The target is a tyrosine specific protein phosphatases domain-containing protein from Mycobacterium.

Target sequence: MQGFASQRSIMYGNIPIRVATVGQLASVPSSVEGARAFMERVYRQLVETHGPQLAAAISALDSPSPIGVGCAAGKDRTGVLIALLHETLGVPREVALAEYLRCAPDPALVGDRLVRLMPAGYRVTPGFRCILEPRPDALLAALTWIDDTHDGVEGYLTTVGVAPATIKRLRRTMVRPPDAPQAG

Starting binder sequence: PREIIVFHSFLEQLEYYRDKGKLDFTDEELEEIAEKFDKILEENGYDPDVLWVMTEEEFLEFVKEILSR

Predicted starting complex, target first:
């Protein structure tokens, strides 16, 4: 079983970050303010301690084939990954944050998946509801940490393992030139 | 890559490929496949918010593996 689910695909998604495990869900503060601070720590920990896993994921995007990226809820790990990619490609930060918000999944769907991980009879708190929403404040906290500790996102990515040639190829293949339109 | 598509669930990616004509399953069958994926993650102790990065070929092969159980 592990061989089927885990080899190449799960390796990219097997970043050991527990944003929504049963144990971490029980630790989410019940207040909105506490939950926001909790999510800022989670996003910061993702970039601070799991850089090599993010580097592997970014590097996997350097492929001649179309790529699907996802996660079980598609909010935090996917959101950070795509934001790092956007900044690497030269997207202004405010645009990258807006795209993070726009692409976020329906909080009700996130809630349905996360509640199944909780003990029977668990009562949803305002803090729990808070973490179902996309948290641009948490994403910004992670990006600010990168700015403060590295030479921006590109410097961060090269430090944690993305080859400079990979970044150049991503820019060449993903930054759309204003060239001639395709005949229909 | 020529294209990066973000999916918010395994079911969403299954539906995408069914709509492209790459999978021939009913809504009910796609939901069953997604439930099997969730069980595989649970049985292997993975966080339900697992990140995956797959080409079309890799994804379709993975679906075949799920169905072969």

Every structure and binding outcome described here came from computation, not experiment.

The first mutant, S9K+L51E, was predicted to weaken binding greatly. L51, on the binder's second strand, had rested against target R77, T78 and L81. Glutamate hydrogen-bonded to T78 but let go of R77 and L81, while K9 reached the target's R102 backbone. The binder shifted, and its first strand lost a backbone bond to target I67. Neither replacement could be blamed alone.

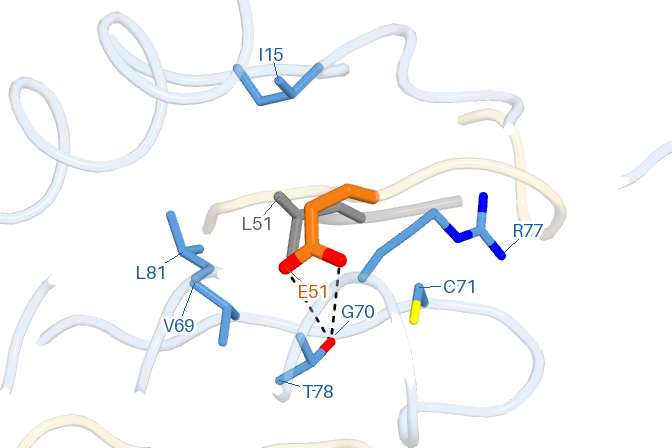
L51E near target R77, T78 and L81, with the old side chain gray, the new one orange and target residues blue. Throughout, dashed lines are the polar contacts of just the one model drawn; some don't hold up in repeat predictions, and the text doesn't count them.

I40T+V53Y left predicted binding about the same. Binder position 40, in the second helix, had no lasting target contact either way. On the second strand, tyrosine kept valine's contact with target A60 and traded V69 for A57. The binder moved, perhaps to accommodate the ring.

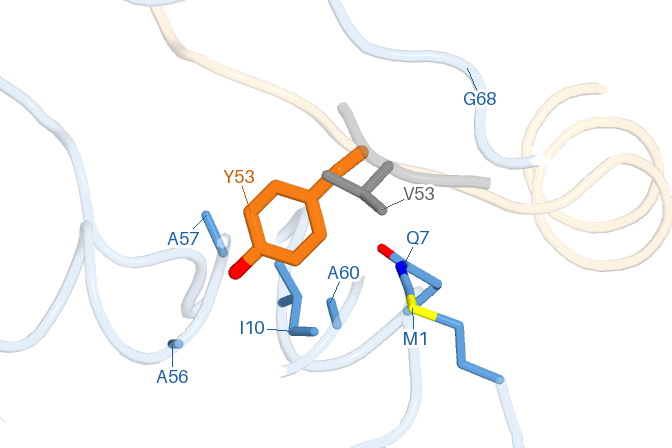
V53Y with target A56, A57 and A60.

E3K+S9A brought a large predicted loss. Binder E3 had lain against target P66 and paired its backbone with I67, whereas S9 only grazed the target. Reversing a charge on the first strand may have mattered, but the mutant could not be placed reliably enough to tell.

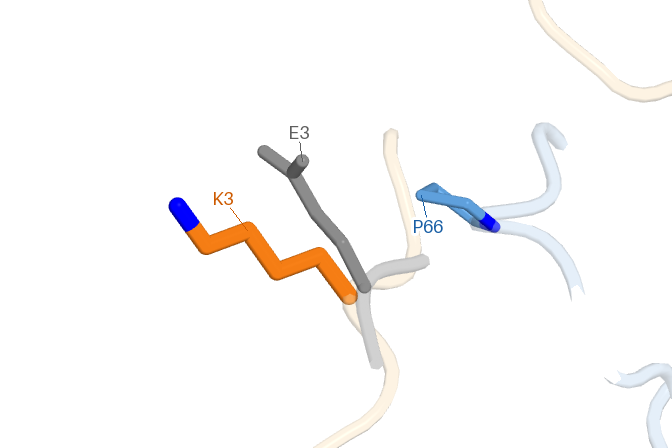
E3K beside target P66.

With F7Y+L41A, predicted binding hardly moved. Like phenylalanine, the binder's Y7 covered target G68 and paired its backbone with V69, so there seemed to be room for a hydroxyl. Shortening L41, in the second helix, removed only a faint touch on target I10.

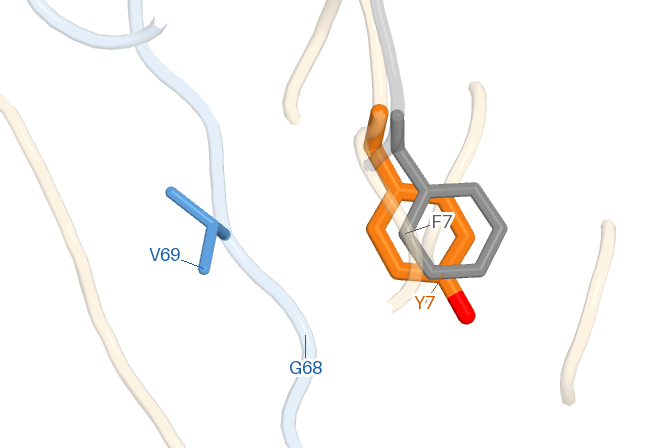
F7Y with target G68 and V69.

L51E alone was predicted to weaken binding. The glutamate formed hydrogen bonds with the backbones of target I15 and T78, but lost leucine's packing against T78 and L81. Even with the target's positive R77 nearby, a carboxylate was probably a poor substitute for a hydrophobic side chain.

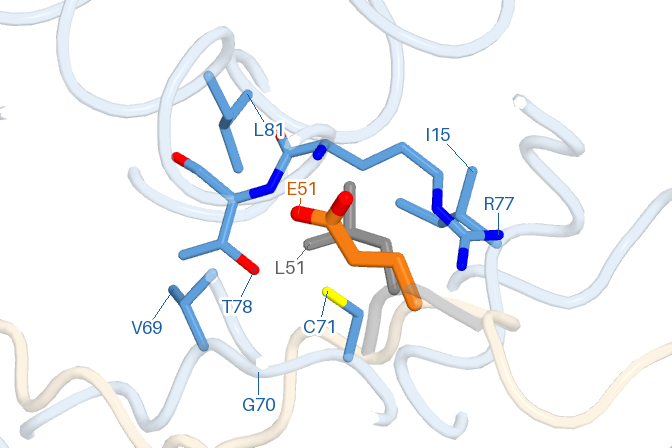
L51E among target I15, C71, R77, T78 and L81.

Y46I+L51N also gave a predicted loss. Binder loop residue 46 gave up target I10 and merely brushed R18. N51 gained a backbone bond to target N14 but, like glutamate, stopped packing against T78 and L81. That suggested polarity itself was unwelcome, although Y46I may have contributed.

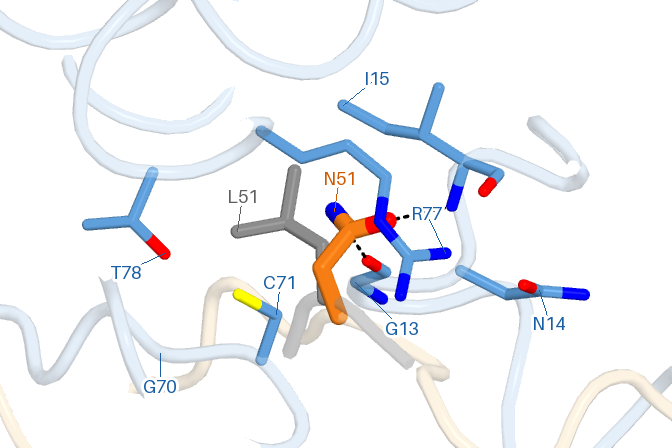
L51N with target N14, C71, R77 and T78.

W52Y made no real difference to predicted binding. On the binder's second strand, tyrosine preserved tryptophan's packing and backbone bond with target G70, while losing C71. The smaller ring seemed sufficient here.

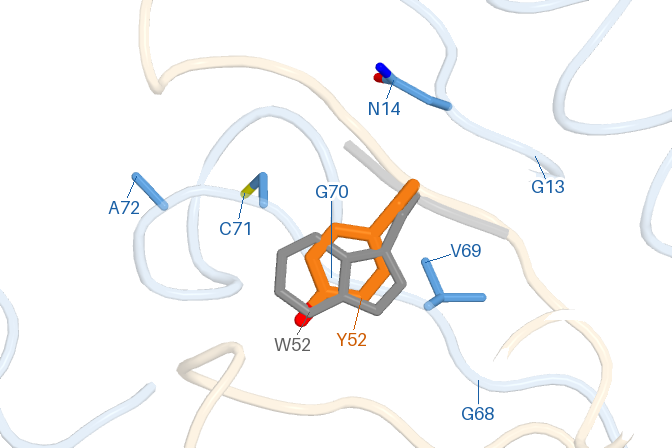
W52Y beside target G70 and C71.

For W52L+E56R, the prediction was again essentially unchanged. Binder L52 kept the backbone bond to target G70 but packed against N14 instead of G70 and C71. Position 56, in the third helix, only skimmed target P66 with either charge. The starting sequence remained the best design so far.

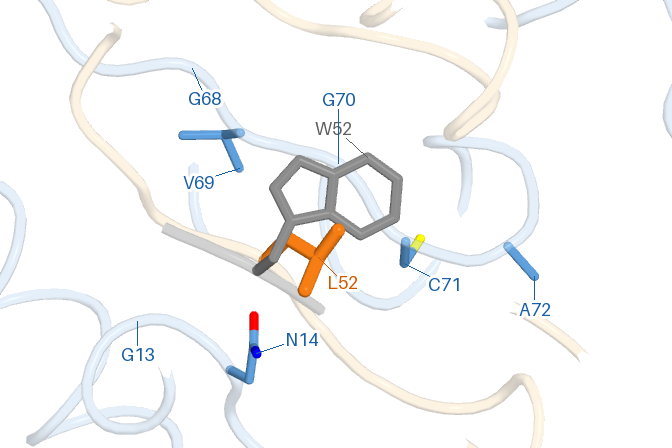
W52L with target N14, G70 and C71.

I5R+L41I was predicted to strengthen binding and became the best design so far. Binder R5 made the same backbone bonds to target I67 and V69 as isoleucine had, and position 41 exchanged a faint touch on target I10 for one on F4. Binder H8 picked up target A73, but these small differences did not clearly explain the gain.

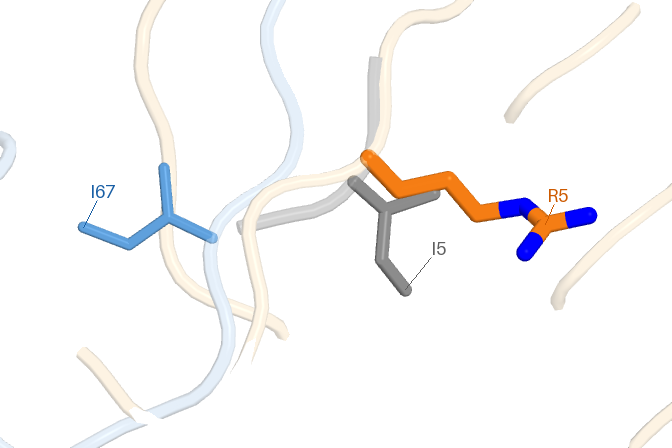
I5R beside target I67.

On that new background, D49N+W52F produced a large predicted loss. In the binder loop before the second strand, asparagine replaced aspartate's salt bridge to target R77 with a neutral hydrogen bond. F52 packed against target Y12 and N14 instead of G70 and C71. The binder shifted, and its V53 lost target V69. Either replacement could have been responsible.

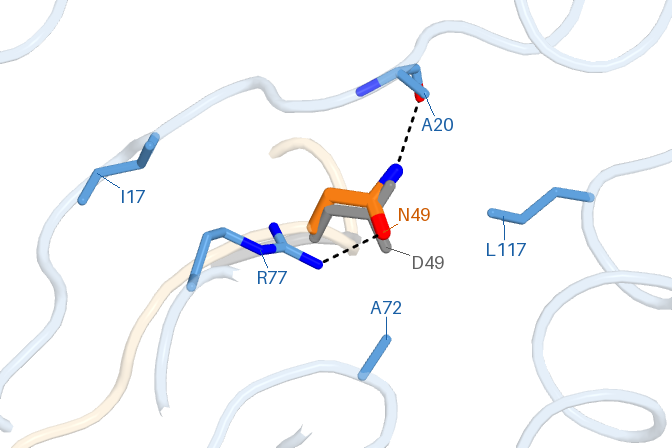
D49N with target I17, A72 and R77.

W52Y, tried again with I5R+L41I present, was predicted to weaken binding. Tyrosine once more kept target G70 and lost C71, and new backbone pairing between binder L51 and target I15 did not make up the difference. A replacement tolerated in one background was thus costly in another, for reasons the contacts left unclear.

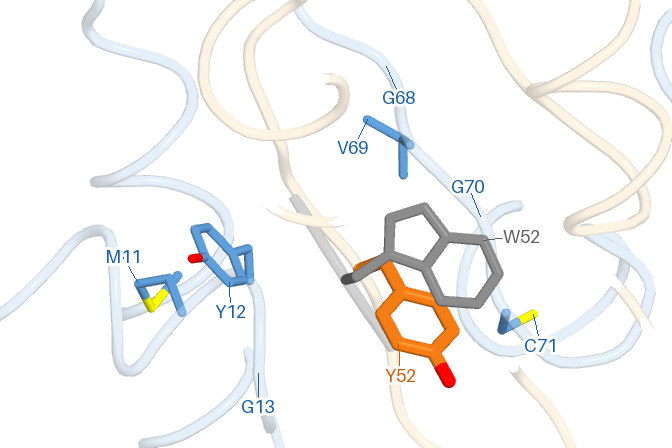
W52Y with target G13, G70 and C71.

A large predicted loss followed P1H+E58D. The binder's N-terminal proline had nestled against target L61, I67 and M174. Histidine left that hydrophobic patch and hydrogen-bonded to R176. Since position 58, in the third helix, had no stable contact before or after, the proline was the likelier cause, though it was never replaced alone.

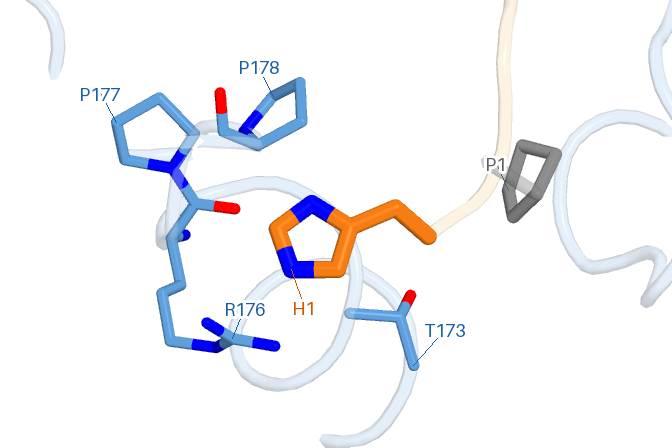
P1H near target T173 and R176, with the old binder laid onto the new pose.

F7R+M54R was predicted to weaken binding sharply, and no trustworthy pose emerged. Binder F7 had covered target G68, and M54 had paired its backbone with that same glycine. Two long, positive side chains may have been hard to accommodate where both binder strands met the target's strand.

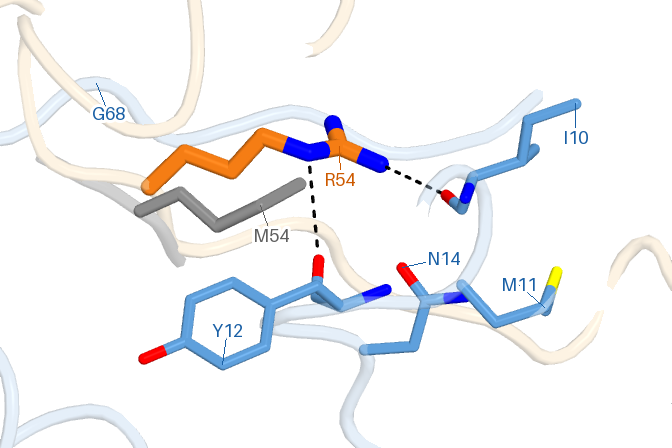
M54R with target Y12, N14 and G68.

D49S gave a predicted gain and was carried forward in the best design so far. Serine gave up the salt bridge to target R77 but hydrogen-bonded to it, packed against R18 and paired its backbone with I17. Binder V50 gained target I15, and L51 paired with I15 and touched I17. The smaller side chain plausibly let this stretch settle along the target. The salt bridge was therefore dispensable, and its removal alone could not explain the loss with D49N+W52F.

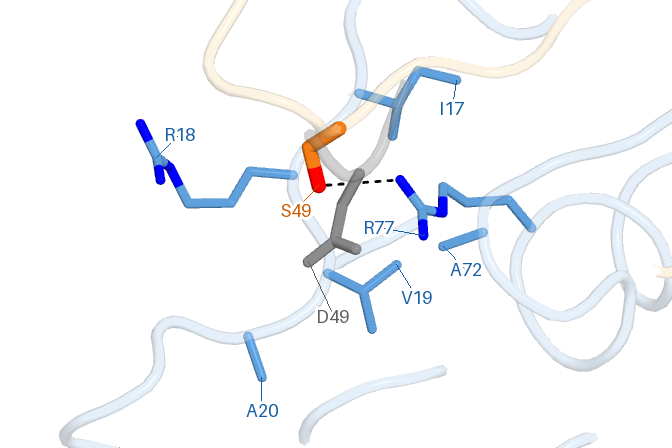
D49S with target I17, R18 and R77.

Next, L51W+W52N led to a large predicted loss. Binder W51 reached widely, including to target L54, A57 and V69, while N52 hydrogen-bonded to G70 but lost tryptophan's packing. The binder shifted, breaking the backbone bonds from its S49, position 51 and V53 to target I17, I15 and G13. Extra bulk may have pried the chains apart, though the polar N52 could also have been at fault.

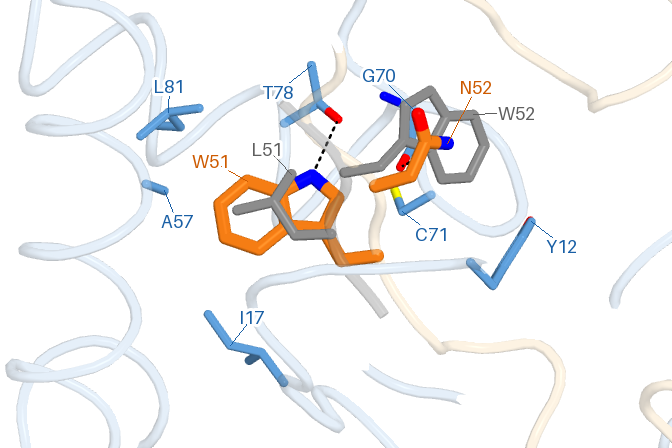
L51W+W52N with target I17, A57, G70, C71 and L81.

R2Q+F7I was predicted to weaken binding severely, leaving no dependable pose. Binder R2 had leaned on target P66, and F7 on G68. Glycine leaves backbone exposed, which a flat ring may cover better than branched isoleucine. That fitted the tolerated tyrosine and the loss with arginine, but each had come with a second replacement.

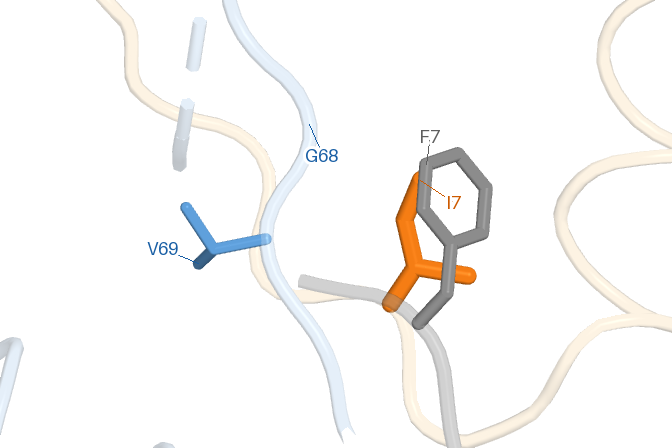
F7I with target G68 and V69.

E58P+E61K likewise gave a large predicted loss and an uncertain placement. Both sites lay in the binder's third helix, where E58 had no lasting contact and E61 only grazed target Y12. The contacts explained little, but proline lacks the backbone NH that a helix uses and may have disturbed the fold.

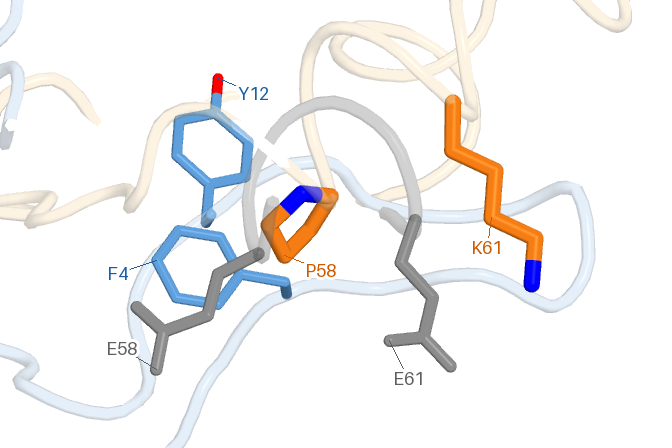
E58P+E61K with target F4 and Y12.

R5I+F37R was predicted to strengthen binding and became the best design so far. Restoring binder I5 preserved the backbone bonds to target I67 and V69, while position 37, in the second helix, lost its faint touch on N14. Elsewhere, binder Y46 gained target M11, and W52 gained V69. Isoleucine suits a strand, but position 5 had now changed in both directions during gains, so neither side chain could take the credit.

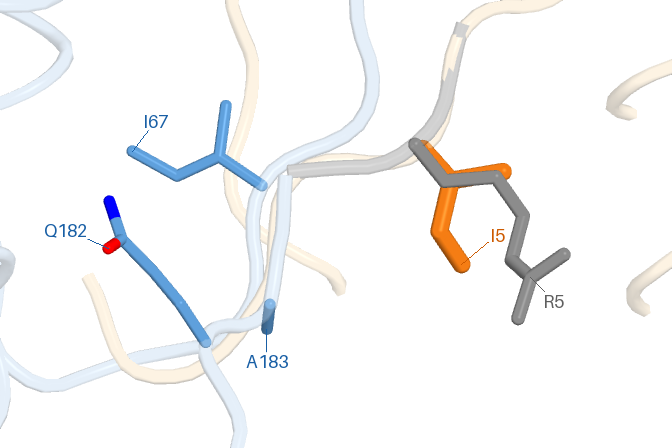
R5I with target I67, Q182 and A183.

That design was the best overall. It differed from the start by F37R+L41I+D49S, with a large predicted gain in binding and a confidently modelled interface.

Final binder sequence: PREIIVFHSFLEQLEYYRDKGKLDFTDEELEEIAEKRDKIIEENGYDPSVLWVMTEEEFLEFVKEILSR

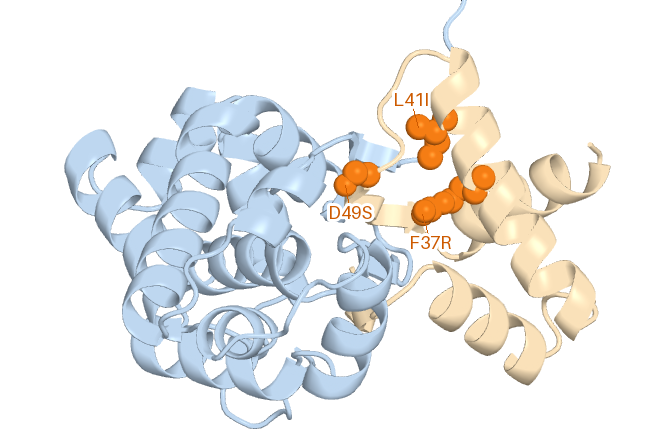
The whole final complex, with the target pale blue, the binder pale orange and side chains that differ from the start as orange spheres.

For this target, the predictions favored backbone pairing along two binder strands. Binder positions 3, 5 and 7 paired with target I67 and V69. Positions 52 and 54 paired with target G70 and G68, while 49, 51 and 53 paired with I17, I15 and G13.

Around that frame, the favored binder side chains were a small serine at 49 beside target R77, leucine at 51 against I17, R77 and L81, and an aromatic ring at 7 over G68. Tryptophan was the safest choice at 52, covering target G70 and C71. Binder P1, I4 and V53 supplied hydrophobic packing around target L61, I67, V69 and M174. In the final model, binder I41 and Y46 also met target M11, although their individual value was not established.

The predictions argued against glutamate at binder position 51. Less directly, they discouraged asparagine or tryptophan there, asparagine at 52, nonaromatic residues at 7, losing the N-terminal proline and putting proline into the third helix. New hydrogen bonds repeatedly accompanied predicted losses, so the designs to prefer were those that extended the backbone pairing while keeping the hydrophobic packing in place.